# Nanobody mutations against a Microbacteriaceae PH domain-containing protein

The target was a PH domain-containing protein from Microbacteriaceae, possibly a single domain of it.

Target sequence: MKNTDEINEWLSELKSERKSLVTKQMVLGNTGAMGALTWVLDTKADDEAVRLKINELEVKRNESMADEMAGVGYGAMIEALKWVLRPQ

Starting nanobody, numbered sequentially along the chain: EVQLVESGGGLVQAGDSLRLSCTASGRLDDYQASAWFRQAPGKEREFVSVIYWSVGSTDYADSVRGRFSISADSAKNTVYLQMNSLKPEDTAVYYCAVTSAYYISPRRLREFVHHWGQGTQVTVSS

Computed backbone of the complex, before any changes:
């Protein structure tokens, strides 16, 4: 898993990039990634907790397939959590 | 699963233009963005340009902004890079890339590439 410093580094970049985003989809993608990373830090999630959260979010995304904006949000969260699972 | 094939590279002189193409064997609509990267000898692969499919938004590395243009033809399952006013510094292997990651900024995009093409050589002589 990525460590706290790596997670905080990307979270800082996401916060700094947010003001320059020009579409709703980009803002929602940024928000989804920030939300997932914040959840990992706040809950001190281990590898298993992150994998379970990914599965939960994939179910929610499938239930929302007709809603493009929900798909962007869930997709961004899932990809951020997959990044957290990568080795340092 | 998807294979990406770049074409259009070659040897040109400074000031010339080239158009690169990237054709996918699978559906590009399974991905959120397509991008071009390049790698000069002895350097890491660096970001050149990105197009986010659903919104049509584009972005560019500062070194190519105003000279290069990315575009897409979803009907042909193809992404293009129009390279104008080429410089010797643009000499590199150019790689097509795709990602399913939603709206990853160029700074992080390389870490989120799902598939790379084989690359096409662009050589710009002075």
């Amino acid at each position: 898993m990525k460590n706290t410093d790596e997670i905080n580094e990307w979270l800082s970049e996401l916060k700094s990039e947010r003001k320059s985003l020009v579409t709703k989809q980009m803002v929602l993608g940024n928000t989804g990634a920030m939300g997932a990373l914040t959840w990992v830090l706040d809950t001190k999630a281990d590898d298993e907790a992150v994998r379970l959260k990914i599965n939960e979010l994939e179910v929610k995304r499938n239930e929302s397939m007709a809603d493009e904006m929900a798909g962007v949000g869930y997709g961004a969260m899932i990809e951020a959590l997959k990044w957290v699972l990568r080795p340092q | 699963e998807v294979q990406l094939v770049e074409s259009g590279g070659g040897l040109v002189q400074a000031g010339d233009s080239l158009r690169l193409s990237c054709t996918a064997s699978g559906r590009l609509d399974d991905y959120q963005a397509s991008a071009w990267f390049r790698q000069a000898p002895g350097k890491e692969r660096e970001f050149v340009s990105v197009i986010y499919w659903s919104v049509g938004s584009t972005d560019y590395a500062d070194s190519v902004r105003g000279r290069f243009s990315i575009s897409a033809d979803s009907a042909k399952n193809t992404v293009y890079l129009q390279m104008n006013s080429l410089k010797p510094e643009d000499t590199a292997v150019y790689y097509c890339a795709v990602t399913s990651a939603y709206y990853i900024s160029p700074r992080r995009l390389r870490e989120f590439v799902h598939h790379w093409g084989q690359g096409t050589q662009v050589t710009v002589s002075s």

All structures and binding outcomes here came from prediction, and nothing was measured.

## Tyr31Asn

The predicted effect of Tyr31Asn, in the binder's CDR1, was positive, and the variant became the current lead. Neither side chain made steady contact with the target. Elsewhere, the binder's Tyr52 lost its contact with target Met26, and its Tyr103 drew away from target Gln25 and Val72. These changes did not explain the improvement.

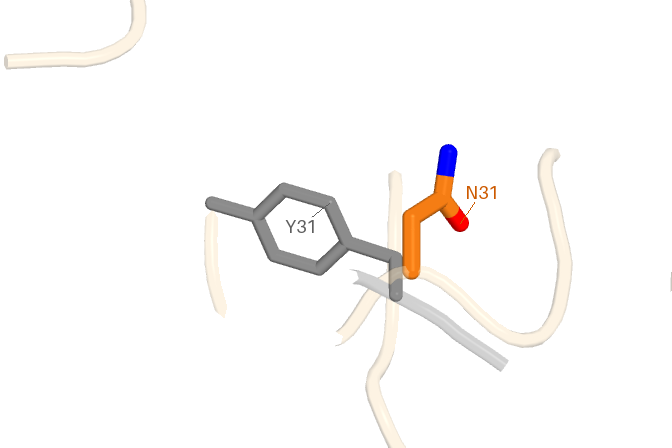
Tyr31Asn, with the old side chain gray and the new one orange; target residues, blue in the close-ups, are too distant to appear here. The close-ups each come from a single predicted structure, whose polar contacts are dashed; the discussion ignores those that don't recur across predictions.

## Tyr52Arg and Tyr102Phe

Together, Tyr52Arg in CDR2 and Tyr102Phe in CDR3 were computed to be favorable, and both were carried forward. Arg52 lay against the target's Met26, where the tyrosine had no longer held a steady contact. Phe102 stayed on target Val72 but traded Gly75 for Gln25, and the binder's neighboring Tyr103 gained target Gly29 and Ala76.

Arginine's long aliphatic stem can lie along a methionine, and a ring without a hydroxyl may settle more easily on a largely nonpolar patch. Either mutation could have supplied the gain.

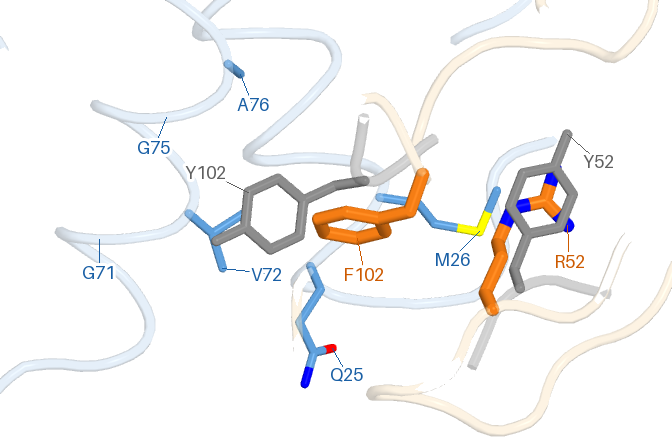
Tyr102Phe and Tyr52Arg, with target Gln25, Met26, Gly71, Val72, Gly75 and Ala76.

## Arg52Trp and Tyr103Gly

Combining Arg52Trp with Tyr103Gly had a strongly negative predicted effect. Trp52 still reached the target's Met26. Tyr103, however, had covered target Met26, Gly29 and Ala76, whereas glycine only grazed Met26, Gly29 and Asn30. A new hydrogen bond from the binder's Ser100 to target Glu79 did not compensate.

Small residues such as glycine and alanine leave room on a helix for a partner's ring. Vacating that space was the likelier cause of the drop, although the tryptophan may have contributed.

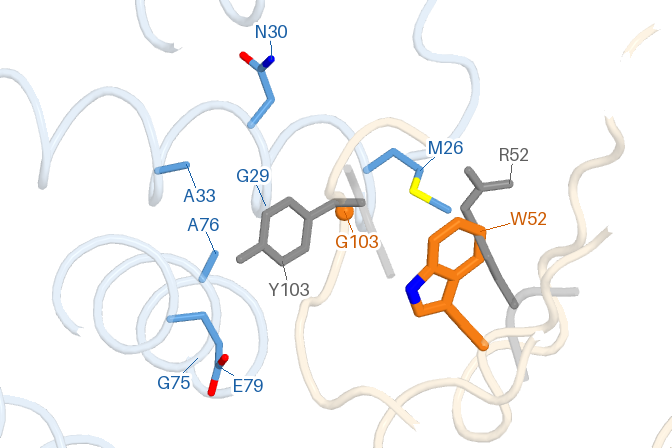
Tyr103Gly and Arg52Trp, with target residues including Met26, Gly29, Asn30 and Ala76.

## Asn31Met and Glu111Tyr

The variant carrying Asn31Met and Glu111Tyr was computed to be highly unfavorable. It could not be placed on the target with confidence, so only the old contacts were informative. In the current lead, Asn31 just brushed the target's Val72, while Glu111 in CDR3 hydrogen-bonded to target Trp83 and, through a backbone interaction, to Arg86. A carboxylate is a good acceptor for tryptophan's indole NH, and a bulky tyrosine would struggle to reproduce that geometry. This made Glu111Tyr the more plausible culprit, without isolating it.

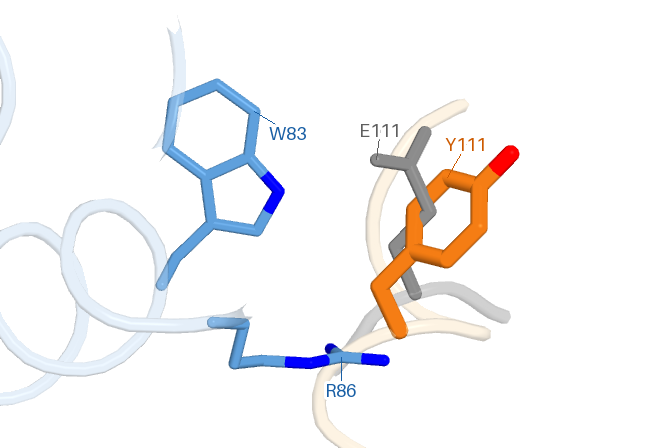
Glu111Tyr, with target Trp83 and Arg86.

## Ser57Asp, Tyr103Ser, Ser105Tyr and Glu111Ile

For Ser57Asp, Tyr103Ser, Ser105Tyr and Glu111Ile together, the predicted effect was strongly negative. Again no reliable binding arrangement emerged. Ser57 in CDR2 had been marginal, only skimming the target's Met26. The other mutations removed the ring over target Met26, Gly29 and Ala76, the serine that hydrogen-bonded to target Glu17, and the glutamate that engaged target Trp83. With so much disturbed at once, no single mutation could be blamed.

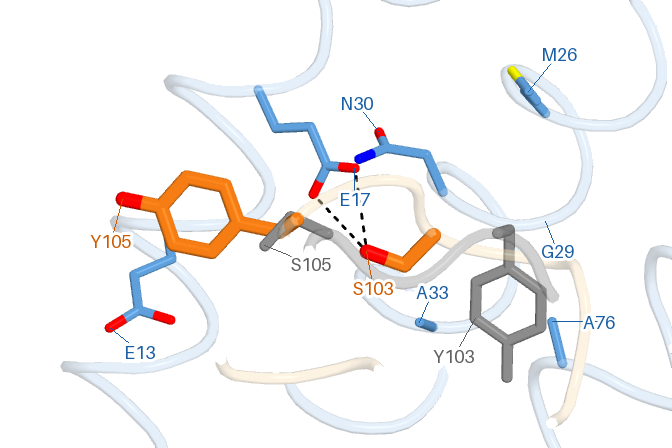
Tyr103Ser and Ser105Tyr, with target residues including Glu17, Met26, Gly29 and Ala76.

## Phe112Leu

On its own, Phe112Leu in CDR3 was computed to be very unfavorable. Leucine still touched the target's Trp10 and Trp83, as phenylalanine had, but the nanobody shifted on the target and its Phe102 lost target Gln25. Hydrophobicity alone was apparently insufficient here. A flat aromatic ring probably fitted against the two indoles in a way that a shorter, branched side chain could not, and may have helped set the orientation of the whole loop.

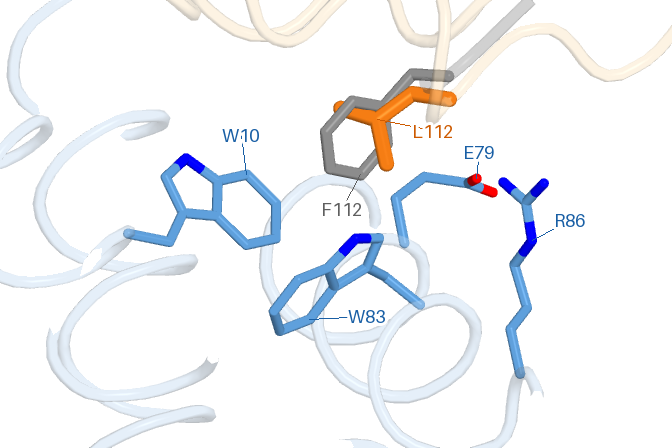
Phe112Leu, with target Trp10, Glu79, Trp83 and Arg86.

## Tyr103Trp

Tyr103Trp had a positive predicted effect and gave the next current lead. Tryptophan rested on the same target residues as tyrosine, Met26, Gly29 and Ala76, and the binder's Ser100 gained a hydrogen bond to target Glu79. The larger indole probably filled the space over the small glycine and alanine more completely. That hydrogen bond had also appeared in the much poorer Gly103 variant, so it was unlikely to be the whole explanation.

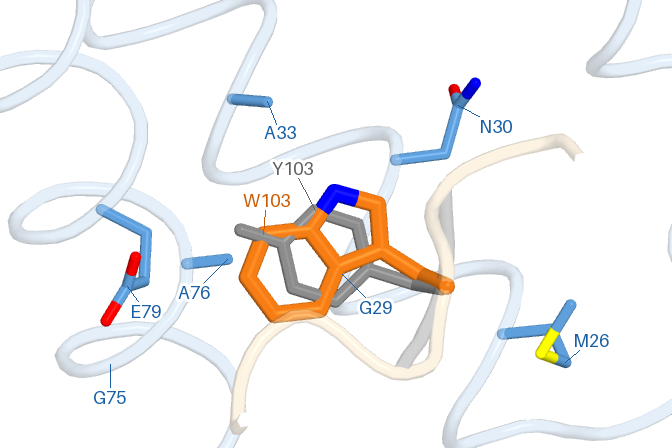
Tyr103Trp, with target residues including Met26, Gly29, Ala33, Ala76 and Glu79.

## Ser105Pro and Phe112Met

Pairing Ser105Pro with Phe112Met produced a large negative predicted effect, and the current lead stood. Proline remained beside the target's Glu17 but could not donate the hydrogen bond that serine had. Methionine kept target Trp10 and Trp83 and also reached Glu79, while the binder's Ser100 lost its hydrogen bond to that glutamate. Both mutations therefore preserved proximity while giving up specific chemistry, a donor in one case and an aromatic face in the other. Either loss could have mattered.

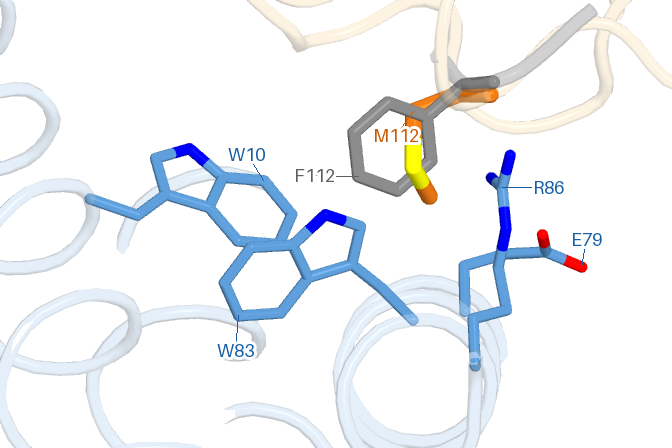
Phe112Met, with target Trp10, Glu79, Trp83 and Arg86.

## Asn31Ile, Ser57Thr, Ser100Pro and Ile104Val

Asn31Ile, Ser57Thr, Ser100Pro and Ile104Val were jointly computed to be favorable, and all four entered the current lead. Binder positions 31 and 57 had no steady target contact before or after. In CDR3, Pro100 replaced serine's hydrogen bond to target Glu79 with a packing contact, and the shorter Val104 only grazed target Trp10, against which isoleucine had rested. The binder's Phe112 gained target Glu79, while its Trp103 lost target Met26.

Proline may have stiffened CDR3 in a useful conformation, but the contacts offered no clear explanation and the credit belonged to the set.

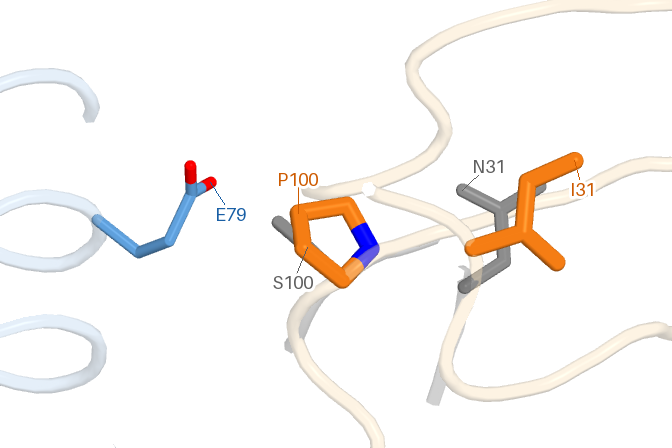
Ser100Pro and Asn31Ile, with target Glu79.

## Pro100Ile and Phe112Leu

The predicted effect was negative when Pro100Ile was combined with Phe112Leu. Isoleucine kept proline's contact with the target's Glu79. Leu112 retained target Trp10 and Trp83 but no longer reached Glu79, and a new contact between the binder's Arg107 and target Glu13 did not make up for it. The direction agreed with Phe112Leu alone, though the drop was milder in this background. Any cost of losing the proline could not be separated out.

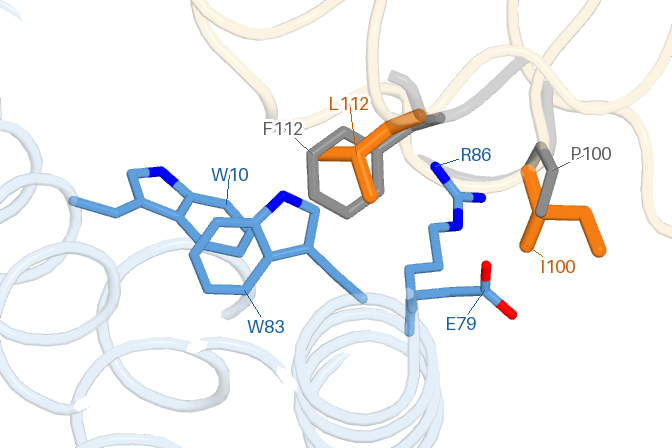
Phe112Leu and Pro100Ile, with target Trp10, Glu79, Trp83 and Arg86.

## Phe102Pro

Phe102Pro was computed to be unfavorable. In the current lead, the phenylalanine spanned the target's Gln25, Met26 and Val72, whereas proline reached only Gln25. Nearby CDR2 loosened as well, with Arg52 losing target Met26 and Val55 losing target Thr23. The ring appeared to bridge two parts of the target surface and help seat the adjacent loop, and proline's backbone restriction may have added to the cost.

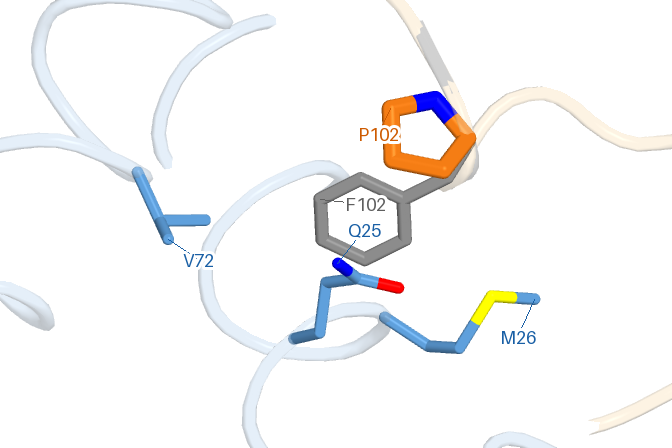
Phe102Pro, with target Gln25, Met26 and Val72.

## Trp103Phe and Val104Ala

A strongly negative predicted effect followed from Trp103Phe with Val104Ala. Trp103 in the current lead sat against the target's Trp10, Gly29, Ala33 and Ala76. Phenylalanine kept all of these and added Glu79, but Ala104 lost valine's faint touch on target Trp10, and the binder's Phe112 lost target Glu79.

The contacts alone did not account for so large a drop. Shrinking two adjacent side chains may have left the center of the interface loosely filled, even with much the same neighbors.

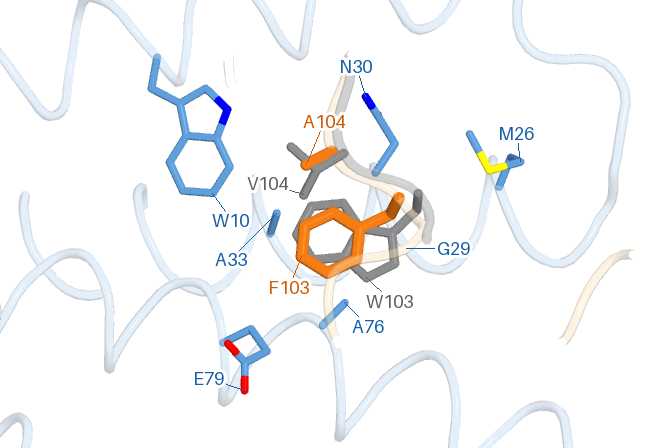
Trp103Phe and Val104Ala, with target residues including Trp10, Gly29, Ala33, Ala76 and Glu79.

## Phe102Leu

For Phe102Leu, the computed effect was unfavorable. Leucine held the target's Gln25 and Met26 but fell short of Val72, and farther away the binder's Arg108 lost its salt bridge to target Glu9. Tyrosine and phenylalanine had both reached Val72, while proline and leucine had not, suggesting that this position needed the span of an aromatic ring.

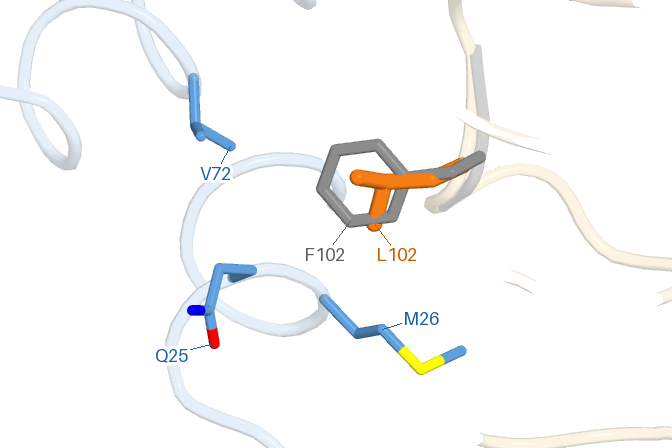
Phe102Leu, with target Gln25, Met26 and Val72.

## Arg107Gln and Arg108Asp

Arg107Gln and Arg108Asp, both in CDR3, were together computed to be severely unfavorable. The prediction yielded no trustworthy complex. Arg107 had only lightly touched the target's Glu13 and Glu17, but Arg108 had formed salt bridges with target Glu9 and Glu13 while lying against Trp10. The pair of mutations stripped positive charge from a loop facing an acidic helix and put a negative charge in its place. Repulsion at Asp108 was a likely cause, though it was not tested alone.

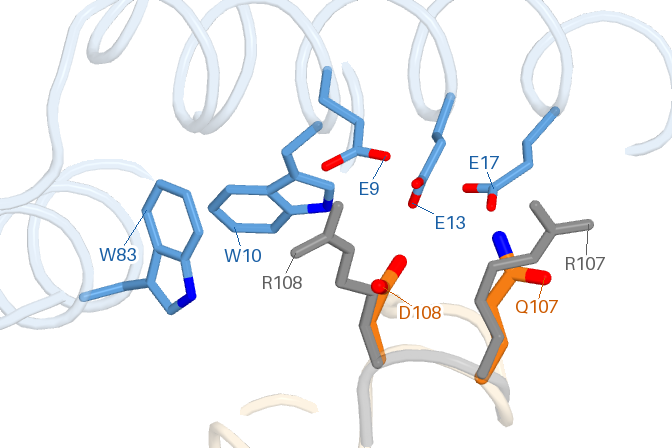
Arg108Asp and Arg107Gln, laid onto the current lead's pose, with target Glu9, Trp10, Glu13, Glu17 and Trp83.

## His114Asn

The predicted effect of His114Asn was essentially neutral, and the current lead was kept. This CDR3 histidine had hydrogen-bonded to the target's Glu79, whereas asparagine made no steady contact. The bond evidently contributed little in the model, perhaps because water can satisfy a surface carboxylate about as well.

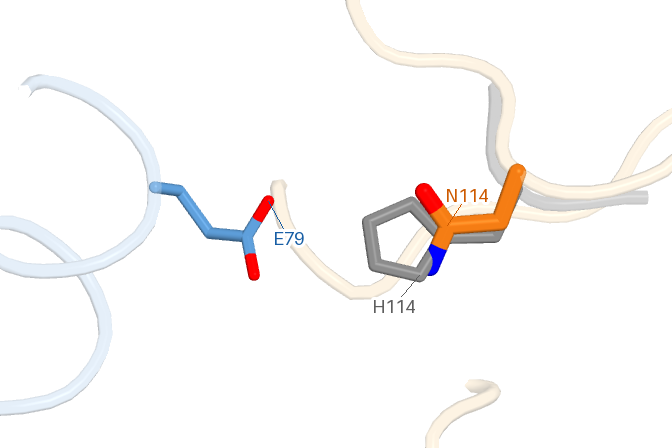
His114Asn, with target Glu79.

## Trp103Ile

Trp103Ile was computed to be strongly unfavorable. Isoleucine retained the target's Trp10 but left Gly29, Ala33 and Ala76 uncovered. The binder also lost the hydrogen bond from Ser105 to target Glu17 and the contact from Phe112 to target Glu79. As a single mutation, this supported the idea that a broad ring at position 103 both filled the space over the small target residues and braced the surrounding loop.

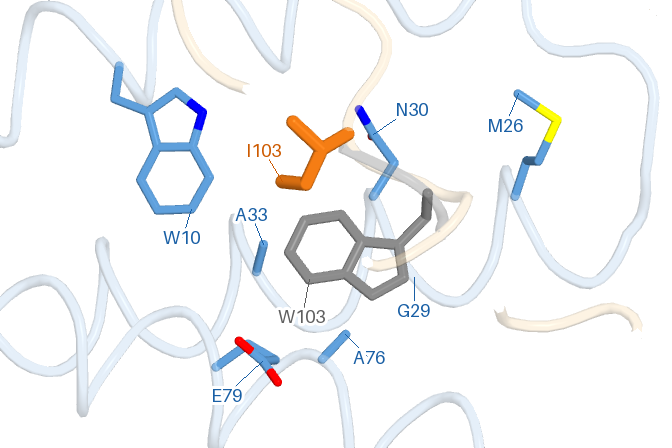
Trp103Ile, with target residues including Trp10, Gly29, Ala33, Ala76 and Glu79.

## Arg107Lys and Phe112Ile

Introducing Arg107Lys with Phe112Ile had a negative predicted effect. Lysine formed a salt bridge with the target's Glu13, which arginine had only brushed, and the binder's Ala101 and Val104 gained target Glu79 and Trp10, respectively. Ile112, however, kept only target Trp83, losing Trp10 and Glu79. The missing ring probably outweighed the added contacts, so the lysine's own value remained unknown.

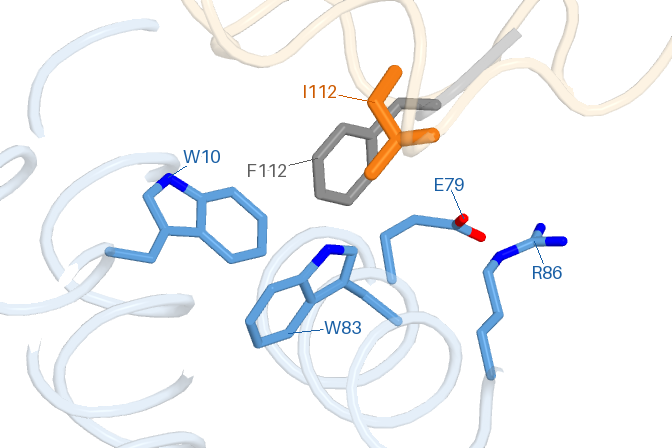
Phe112Ile, with target Trp10, Glu79, Trp83 and Arg86.

## Arg52Lys and Phe112Leu

The combination of Arg52Lys and Phe112Leu was computed to be unfavorable. Lysine preserved the charge but only skimmed the target's Met26, where arginine had made firmer contact. Leu112 again held target Trp10 and Trp83 without reaching Glu79. Since leucine had been unfavorable by itself, this variant could not establish whether position 52 required arginine.

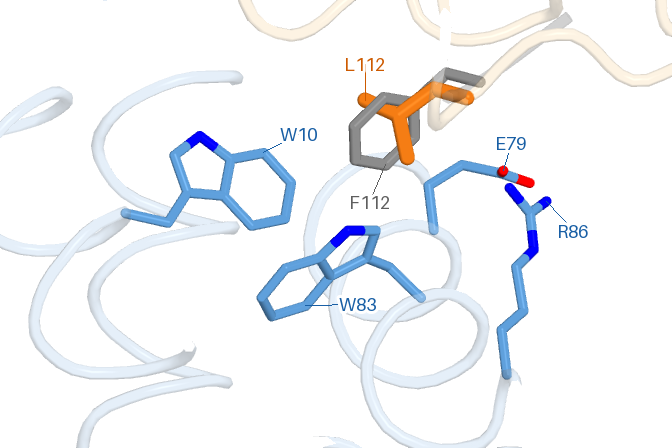
Phe112Leu, with target Trp10, Glu79, Trp83 and Arg86.

## What the predictions favored

The best design was the lead established by Asn31Ile, Ser57Thr, Ser100Pro and Ile104Val. Relative to the start it carried Tyr31Ile, Tyr52Arg, Ser57Thr, Ser100Pro, Tyr102Phe, Tyr103Trp and Ile104Val. Their combined predicted effect was strongly positive, and the interface was modelled with confidence.

Final nanobody: EVQLVESGGGLVQAGDSLRLSCTASGRLDDIQASAWFRQAPGKEREFVSVIRWSVGTTDYADSVRGRFSISADSAKNTVYLQMNSLKPEDTAVYYCAVTPAFWVSPRRLREFVHHWGQGTQVTVSS

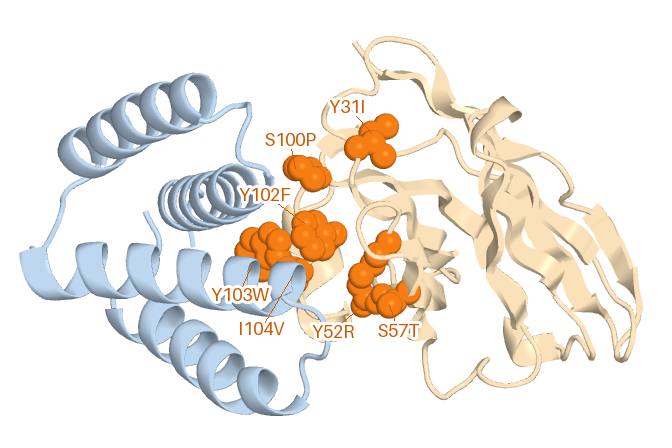
The whole final complex, with the target pale blue, the binder pale orange and side chains that differ from the start as orange spheres.

The predictions favored a CDR3 that presented three aromatic side chains to the target's helices. Binder position 103 did best with tryptophan, covering target Gly29, Ala33 and Ala76 beside Trp10. Position 112 favored phenylalanine against target Trp10, Glu79 and Trp83, and position 102 favored a ring long enough to span target Gln25, Met26 and Val72.

Around this core, the favored designs kept a positive Arg108 facing target Glu9 and Glu13, a small donor in Ser105 for target Glu17, and an acceptor in Glu111 for target Trp83, beside Arg86. These were only changed in combination, so their individual importance was less certain. The same held for Arg52 on target Met26 and Pro100 on target Glu79, while Val55, against target Thr23 and Gln25, was never varied. His114's hydrogen bond appeared dispensable.

The predictions argued against small or aliphatic replacements for the three rings, against negative charge opposite the target's glutamate-rich helix, and against giving up a well-fitted aromatic side chain for extra contacts at the edge.